# A minibinder on the surface of ribosomal protein S3

The starting design was a 70-residue minibinder that lay with its first helix across the target, 30S ribosomal protein S3 from Bifidobacterium. Every structure and binding outcome here comes from prediction, with no measurement behind it.

Target sequence (possibly a single domain): MSVEYWTAAQVSEYLGGRPSPAALAVMRTRGKGPRFVKLGAKIPGCRNDTRPVRYPVKEVVRWAMENGLQSQTIAA

Starting binder: SRKEDLFIMVFKVRRLYRNERKKFSKKELKEMLSFLSKARKLLSSKKEISDKDYKEKGNFSKRMQAKAAQ

Modelled complex:
Amino acid sequence: MSVEYWTAAQVSEYLGGRPSPAALAVMRTRGKGPRFVKLGAKIPGCRNDTRPVRYPVKEVVRWAMENGLQSQTIAA
Amino acid sequence: SRKEDLFIMVFKVRRLYRNERKKFSKKELKEMLSFLSKARKLLSSKKEISDKDYKEKGNFSKRMQAKAAQ
């Protein structure tokens, strides 16, 4: 079974430009925003976790629904 | 859930409309606006999404995604 993932840039783009990728990063450090995963195994003993961040698309949608973002369905 | 799936379809079609307009005809762009308008109504309703609506929205989203990928 495969799960669809978006990068932070894709999350921002699909949601209409806000939150920005930078805003998403701030949310991650504050324990807020859509749930996310880090790809690959963590390097033991390394303080800097540089693994790519990925957002399961269903988690992005759930977060958007909780925050009222679903009402922005059209761009002009 | 079907609502979650429909939100995904909406986000993907909206991205195409906003970011990939030159890949689509004027008619197709109008169809995207109609799709987005109708999907918004389905998502704001408390009724469950019918099989017909779910399949129609899914087929449209897939067609537009496939065309953009050409």
């Amino acid at each position: 079974m495969s799960v669809e993932y978006w990068t932070a840039a894709q999350v921002s783009e699909y949601l209409g430009g806000r939150p920005s990728p930078a805003a998403l990063a701030v949310m991650r450090t504050r324990g807020k925003g859509p749930r996310f995963v880090k790809l690959g195994a963590k390097i033991p003993g390394c303080r800097n976790d540089t693994r790519p961040v990925r957002y399961p698309v269903k988690e992005v949608v759930r977060w958007a629904m909780e925050n009222g973002l679903q009402s922005q369905t059209i761009a002009a | 859930s079907r609502k979650e799936d429909l939100f995904i379809m909406v986000f993907k079609v909206r991205r195409l409309y906003r970011n990939e307009r030159k890949k689509f005809s004027k008619k197709e762009l109008k169809e995207m606006l109609s799709f987005l308008s109708k999907a918004r109504k389905l998502l704001s309703s408390k009724k469950e999404i019918s099989d017909k609506d779910y399949k129609e929205k899914g087929n449209f989203s897939k067609r537009m995604q496939a065309k953009a990928a050409q």

At one end of that helix, binder Glu4 formed a salt bridge with target Arg62, while Phe7, Ile8 and Phe11 gathered around target Val61. Phe11 also touched the target's Tyr14 and Leu15.

Farther along, the contacts turned polar. Binder Lys12 and Arg15 paired with the target's Glu4 and Glu13, respectively, and binder Arg14 and Arg18 hydrogen-bonded to target backbone. From the second helix, Leu33 rested on target Ile74.

Each variant was compared with the baseline, meaning the best design up to that point. Mutations always refer to the binder.

## The hydrophobic face of the first helix

E4Q+F7Y ranked better than the start. Binder Gln4 gave up the Arg62 salt bridge and lay against target Val61 and Met65. Tyr7 kept its predecessor's contact with target Gln70 but left Val61 and Met65 for Ile74.

The whole pose shifted. Binder Phe11 moved off target Leu15 and Val61 toward Glu13, and binder Arg18 and Arg40 gained hydrogen bonds to the backbone of target Ala76 and Ile74. This closer hold on the target's tail may explain the gain, though neither mutation can claim it alone. Both entered the baseline.

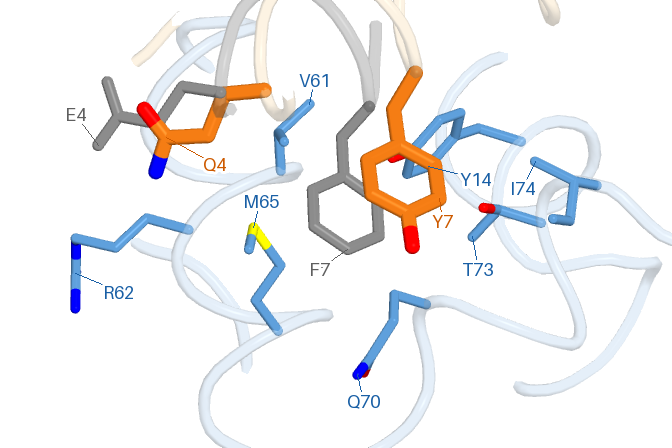
E4Q+F7Y, with old side chains in gray, new ones in orange and target residues, including Val61, Arg62, Met65 and Ile74, in blue. These views use one predicted model apiece and draw its polar contacts as dashes; only those that persist from model to model count as bonds in the text.

V10G+F11W ranked far worse, and the binder could no longer be placed reliably. Its Val10 had touched target Ile74, and its Phe11 had sat against target Trp6, Glu13 and Tyr14. Glycine removes a side chain and tends to loosen a helix, while tryptophan needs extra room, so either could have been responsible.

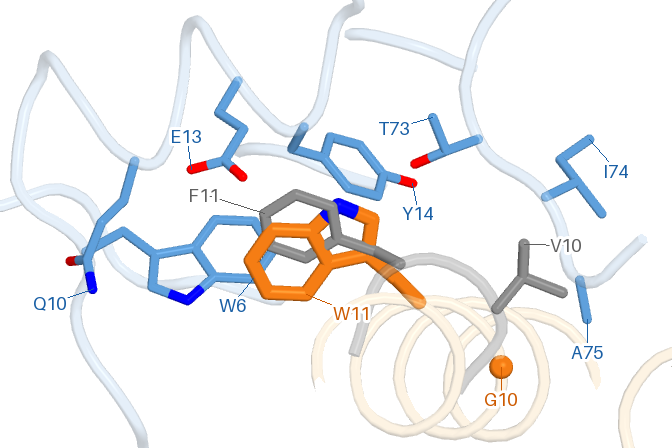
V10G+F11W beside target Trp6, Glu13, Tyr14 and Ile74.

I8T+V10I was also expected to hurt badly, with no trustworthy binding pose. Binder Ile8 had covered target Val57 and Val61, a greasy patch that the smaller, polar threonine probably suits less well. Isoleucine also added bulk where Val10 had met target Ile74.

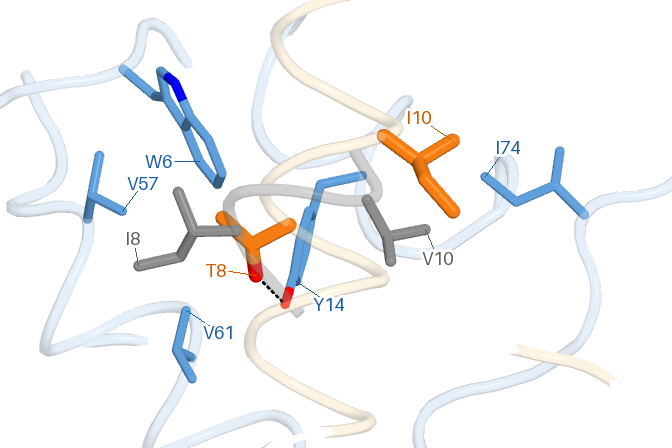
I8T+V10I with target Val57, Val61 and Ile74.

Y7L+R15Y ranked worse, though it kept a defined pose. Binder Leu7 settled on target Val61 and Met65 in place of Gln70 and Ile74, and Val10 lost Ile74 too. Tyr15 touched target Glu13 and Tyr14 but, being uncharged, could not replace arginine's salt bridge to Glu13. Binder Phe11 returned to target Leu15 and Val61, and Arg14 gained a bond to the Tyr14 backbone, yet these apparently did not cover the losses.

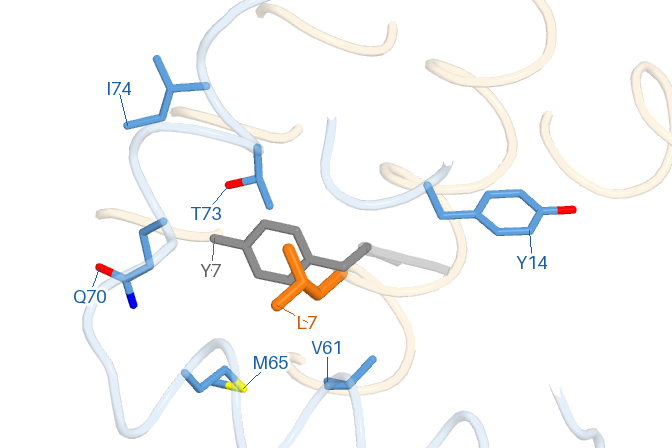
Y7L among target Val61, Met65, Gln70 and Ile74.

D5M+F11W fell far down the ranking, and its placement was uncertain. Binder Asp5 had only grazed target Lys58, although methionine removed any attraction between their charges. This second setback involving Trp11 suggested that the large ring fits poorly beside target Trp6 and Tyr14, without isolating it as the cause.

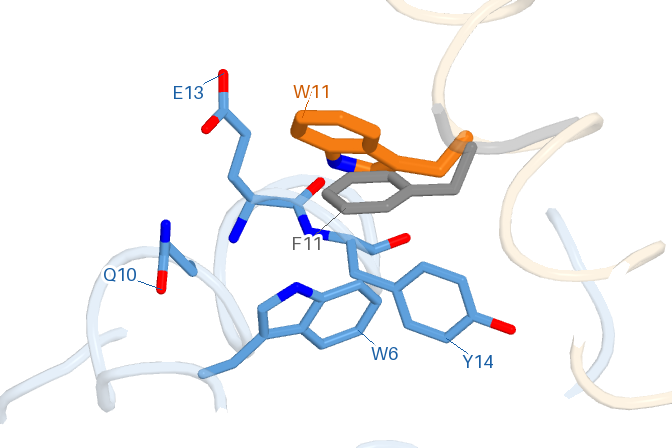
F11W next to target Trp6, Glu13 and Tyr14.

## The middle of the helix and the target's tail

F11Y+R18L ranked much worse, leaving no dependable model of the complex. Tyrosine added a hydroxyl to the binder ring that had lain against target Trp6, Glu13 and Tyr14. Leucine's side chain could not reproduce the hydrogen bond from binder Arg18 to the target's Ala76 backbone. Either might have unsettled the fit.

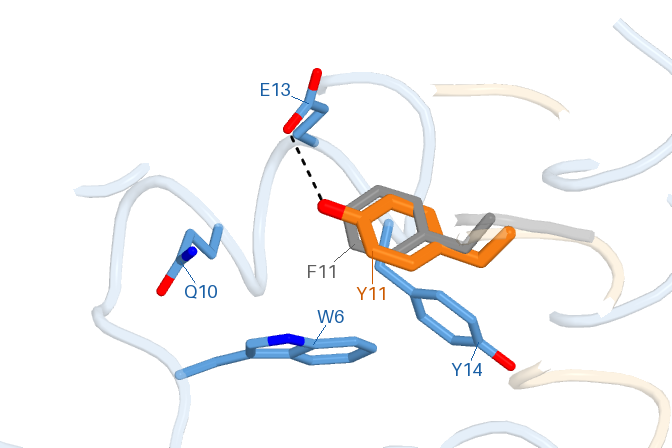
F11Y alongside target Trp6, Gln10, Glu13 and Tyr14.

R14W+R40F was expected to hurt severely and yielded no convincing pose. In the baseline, binder Arg14 bonded to the backbone of target Thr73 and Ala75, and Arg40 to that of Ile74. Arginine is long, flexible and rich in hydrogen-bond donors, which suits exposed backbone carbonyls. Stiff aromatic rings were probably poor substitutes.

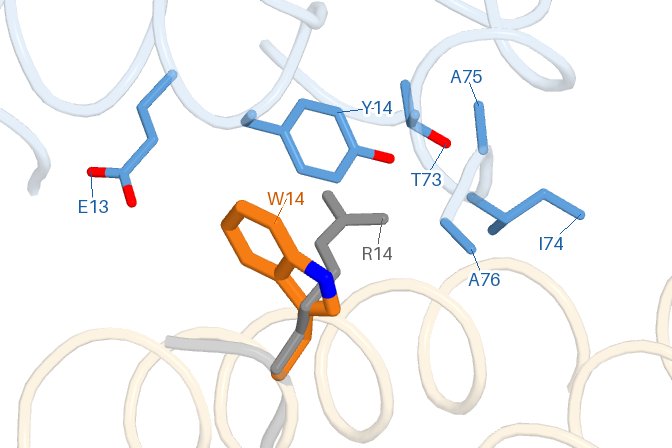
R14W, laid onto the baseline pose, near target Thr73, Ile74 and Ala75.

With F11I+R18I, the ranking dropped sharply and the binder found no clear position. A branched side chain replaced the flat ring of binder Phe11 against target Trp6 and Tyr14, and position 18 again lost its means of bonding to the target's Ala76 backbone. The two costs could not be separated.

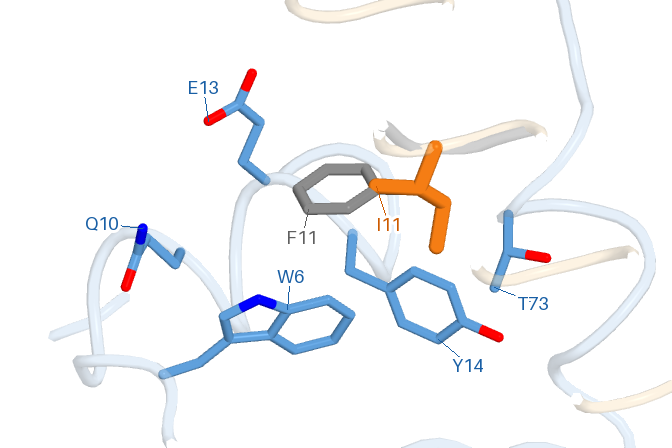
F11I, laid onto the baseline pose, with target Trp6, Glu13, Tyr14 and Thr73.

Y7M+R14I ranked far below the baseline, also without a reliable pose. Methionine offered a flexible hydrophobic chain where binder Tyr7 had met target Gln70 and Ile74. Isoleucine, however, has no side-chain donor for the backbone of target Thr73 and Ala75, making the loss of Arg14 a plausible cause.

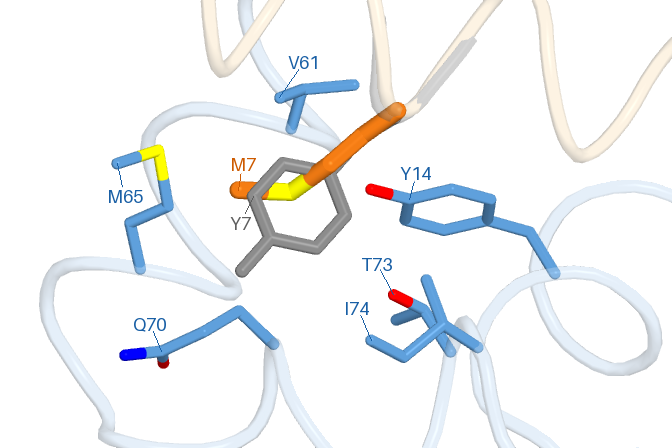
Y7M, laid onto the baseline pose, among target Val61, Met65, Gln70 and Ile74.

R14K+R15T was likewise expected to hurt a great deal, and no firm pose emerged. Lysine kept the charge at binder position 14 but lacks the broad head with which arginine had bridged target Thr73 and Ala75. Threonine also removed the charge that had paired with target Glu13, so this was no clean test of lysine.

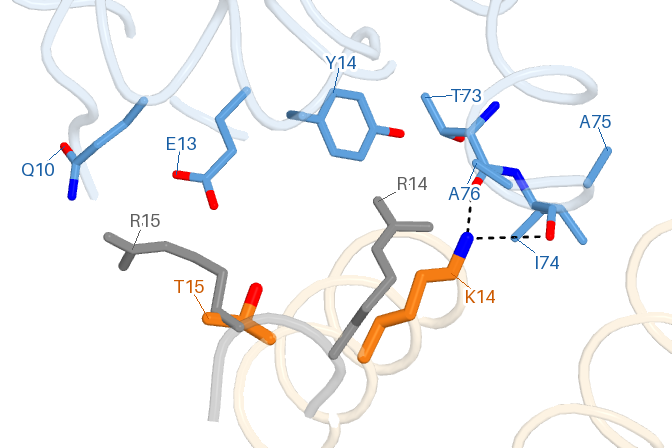
R14K+R15T with target Glu13, Thr73 and Ala75.

V10I+R14I ranked much worse, with the binder's position unresolved. It enlarged the side chain facing target Ile74 and again stripped away the donors of binder Arg14. Both mutations had appeared in earlier setbacks, so the result was consistent with a need for Arg14 but did not clear Ile10.

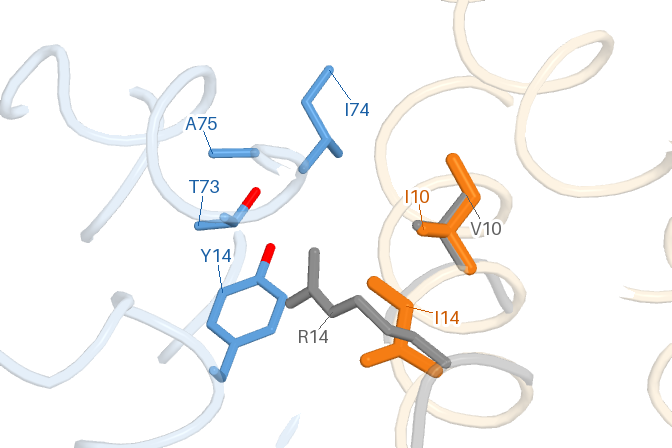
V10I+R14I, laid onto the baseline pose, beside target Thr73, Ile74 and Ala75.

F11T+K12N came out far worse as well, lacking a credible pose. Threonine offered much less surface than binder Phe11 to target Trp6 and Tyr14, while neutral asparagine could not sustain Lys12's salt bridge with the target's Glu4. Packing and charge pairing probably both suffered.

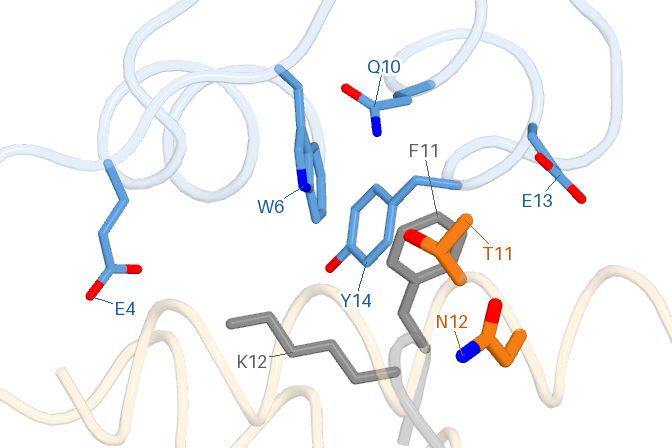
F11T+K12N facing target Glu4, Trp6, Glu13 and Tyr14.

Y7M+R40M was expected to hurt heavily, and the predicted placement was again doubtful. Binder Tyr7 and Arg40 had both leaned on target Ile74, with Arg40 also bonding to its backbone. Methionine can supply packing but cannot donate that side-chain hydrogen bond, which may have mattered here.

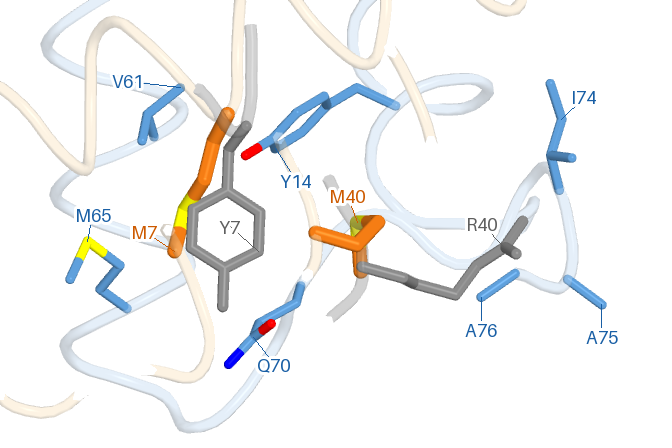
Y7M+R40M with target Met65, Gln70, Ile74 and Ala75.

## Around target Val61 and Arg62

Q4E+L33D ranked better and became the new baseline. Binder position 4 returned to glutamate, keeping target Val61 and trading Met65 for a salt bridge with Arg62. Binder position 33 had no consistent target contact in the shifted pose, as either leucine or aspartate. The restored charge pair was the visible explanation, though an indirect contribution from Asp33 remained possible.

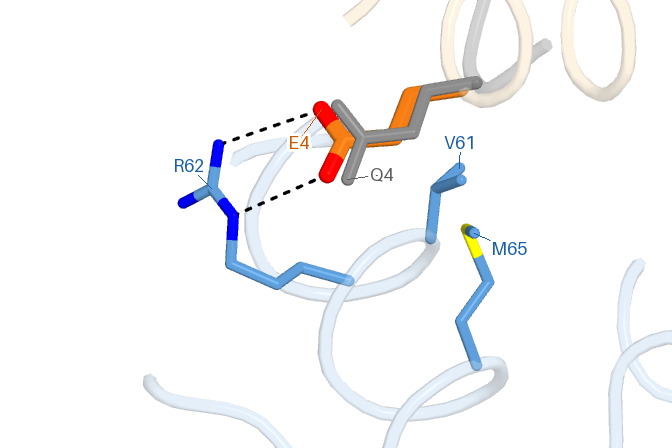
Q4E beside target Val61, Arg62 and Met65.

E4K+Y7D ranked far worse, with no pose that could be trusted. Lysine put a positive binder charge where glutamate had paired with target Arg62. Aspartate put a short, charged group where Tyr7 had covered target Met65, Gln70 and Ile74. Charge repulsion and lost packing were both likely costs.

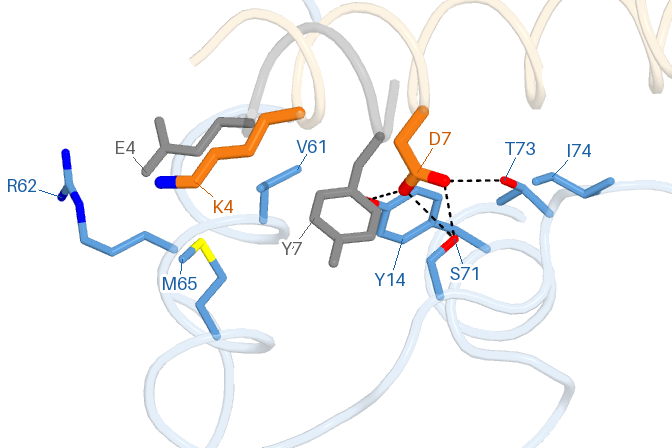
E4K+Y7D near target Val61, Arg62, Met65 and Ile74.

E4M+L43K was expected to hurt considerably, although the binder stayed docked. Its Met4 lay against target Lys58, Val61 and Arg62 without a salt bridge. On the second helix, Leu43 had rested on target Ile74, whereas Lys43 only brushed Gln72. Binder Tyr7 and Val10 also lost Ile74, and Arg14 lost its bond to target Thr73. Since an earlier baseline had managed without the Arg62 bridge, the loosened tail looked like an important part of the damage.

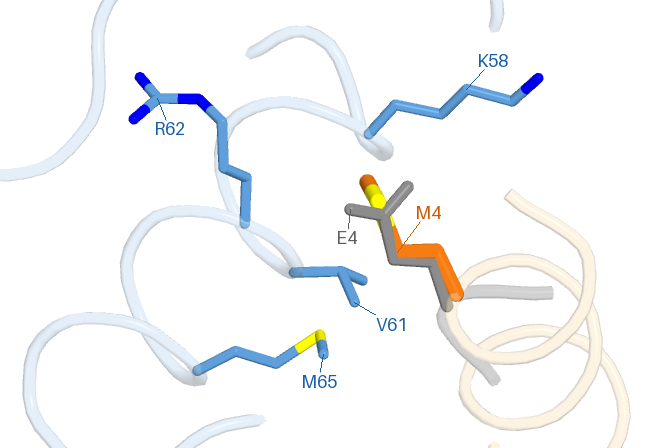
E4M with target Lys58, Val61, Arg62 and Met65.

## Between target Tyr14 and Ile74

Y7R+R18K ranked much worse. Binder Arg7 kept only target Gln70, leaving the hydrophobic Met65 and Ile74, and Lys18 made no lasting contact where arginine had reached the Ala76 backbone. Binder Arg14 and Arg40 also lost their backbone bonds to target Ala75 and Ile74. Packing and hydrogen bonding along the tail seemed to depend on each other.

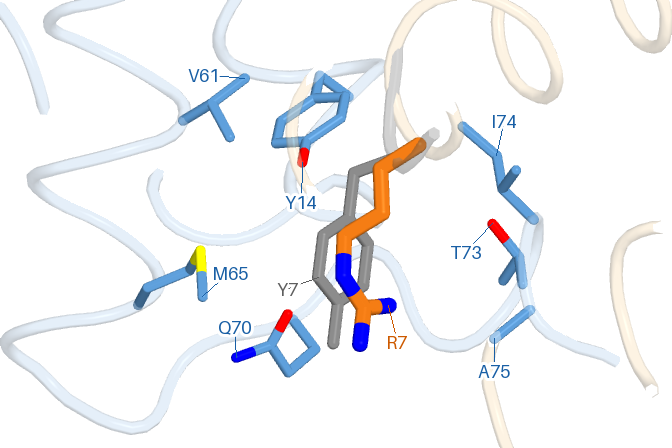
Y7R among target Met65, Gln70, Ile74 and Ala75.

Y7M+F11L was expected to help, and both mutations joined the baseline. Binder Met7 kept tyrosine's contacts with target Met65, Gln70 and Ile74 and added Val61. Leu11 left the Trp6, Glu13 and Tyr14 surface for target Leu15 and Thr73. Meanwhile, binder Lys12 and Arg15 gained packing on target Tyr14, and Arg14 bonded to its backbone.

The two slimmer side chains may have let the helix seat more snugly. The result also suggested that the earlier Met7 variants had suffered from losing Arg14 or Arg40, although Met7 might instead need Leu11 beside it.

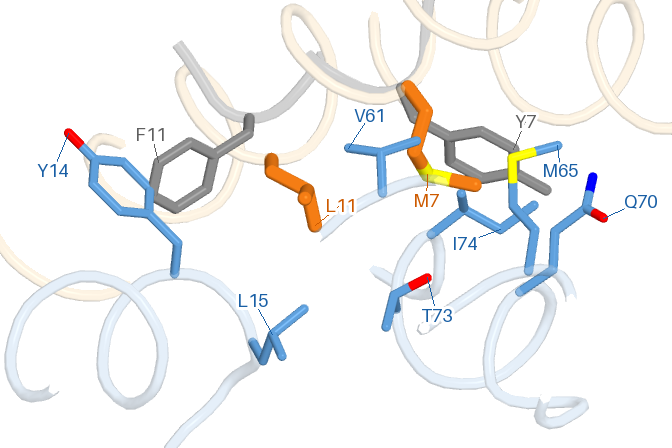
Y7M+F11L with target Tyr14, Leu15, Val61, Thr73 and Ile74.

L11F+L36R ranked far worse. Binder Phe11 went back to target Trp6, Glu13 and Tyr14, and the newly gained Tyr14 contacts of Lys12, Arg14 and Arg15 disappeared. Binder Leu36 had made no regular contact, and Arg36 merely skimmed target Ile74 and Ala76. The reversal supported leucine at position 11, but Arg36 may have contributed to the drop.

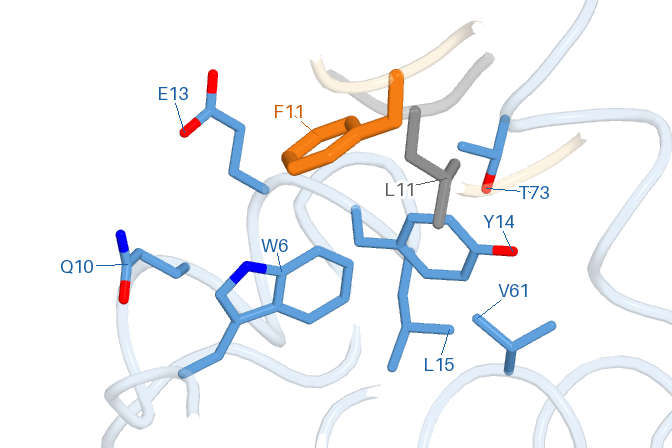
L11F near target Trp6, Glu13, Tyr14, Leu15 and Thr73.

## The complete interface

The best design overall was the Y7M+F11L variant. It differed from the start by F7M+F11L+L33D and ranked far better, with a confidently predicted interface.

Final binder: SRKEDLMIMVLKVRRLYRNERKKFSKKELKEMDSFLSKARKLLSSKKEISDKDYKEKGNFSKRMQAKAAQ

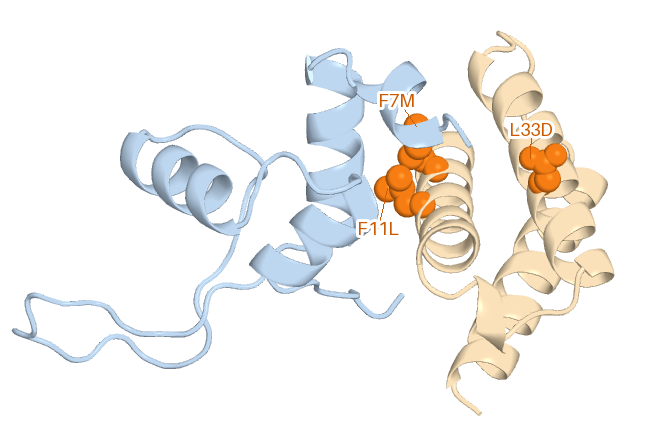
The final complex, with the target in pale blue, the binder in pale orange and side chains that differ from the start as orange spheres.

The predictions favor a hydrophobic center of moderately sized side chains. Binder Met7 spans target Val61, Met65, Gln70 and Ile74, Ile8 covers Val57 and Val61, and Leu11 meets Leu15 and Thr73. Binder Val10 and Leu43 complete the packing around target Ile74.

Along the target's tail, they favor arginine. Binder Arg14 links the backbone of target Tyr14, Thr73 and Ala75, Arg18 bonds to Ala75 and Ala76, and Arg40 lies against Ile74. Around the rim, they favor complementary charges: binder Glu4 with target Arg62, Asp5 with Lys58, Lys12 with the target's Glu4, and Arg15 with Glu13.

The choices they disfavor are charges at binder positions 7 and 43, bulky, polar or beta-branched residues at 11, a polar residue at 8, glycine at 10, and replacement of the arginines, even by lysine at 14 or 18. Because every variant carried two mutations, these preferences are inferred from combinations, and their effects on binding remain predictions.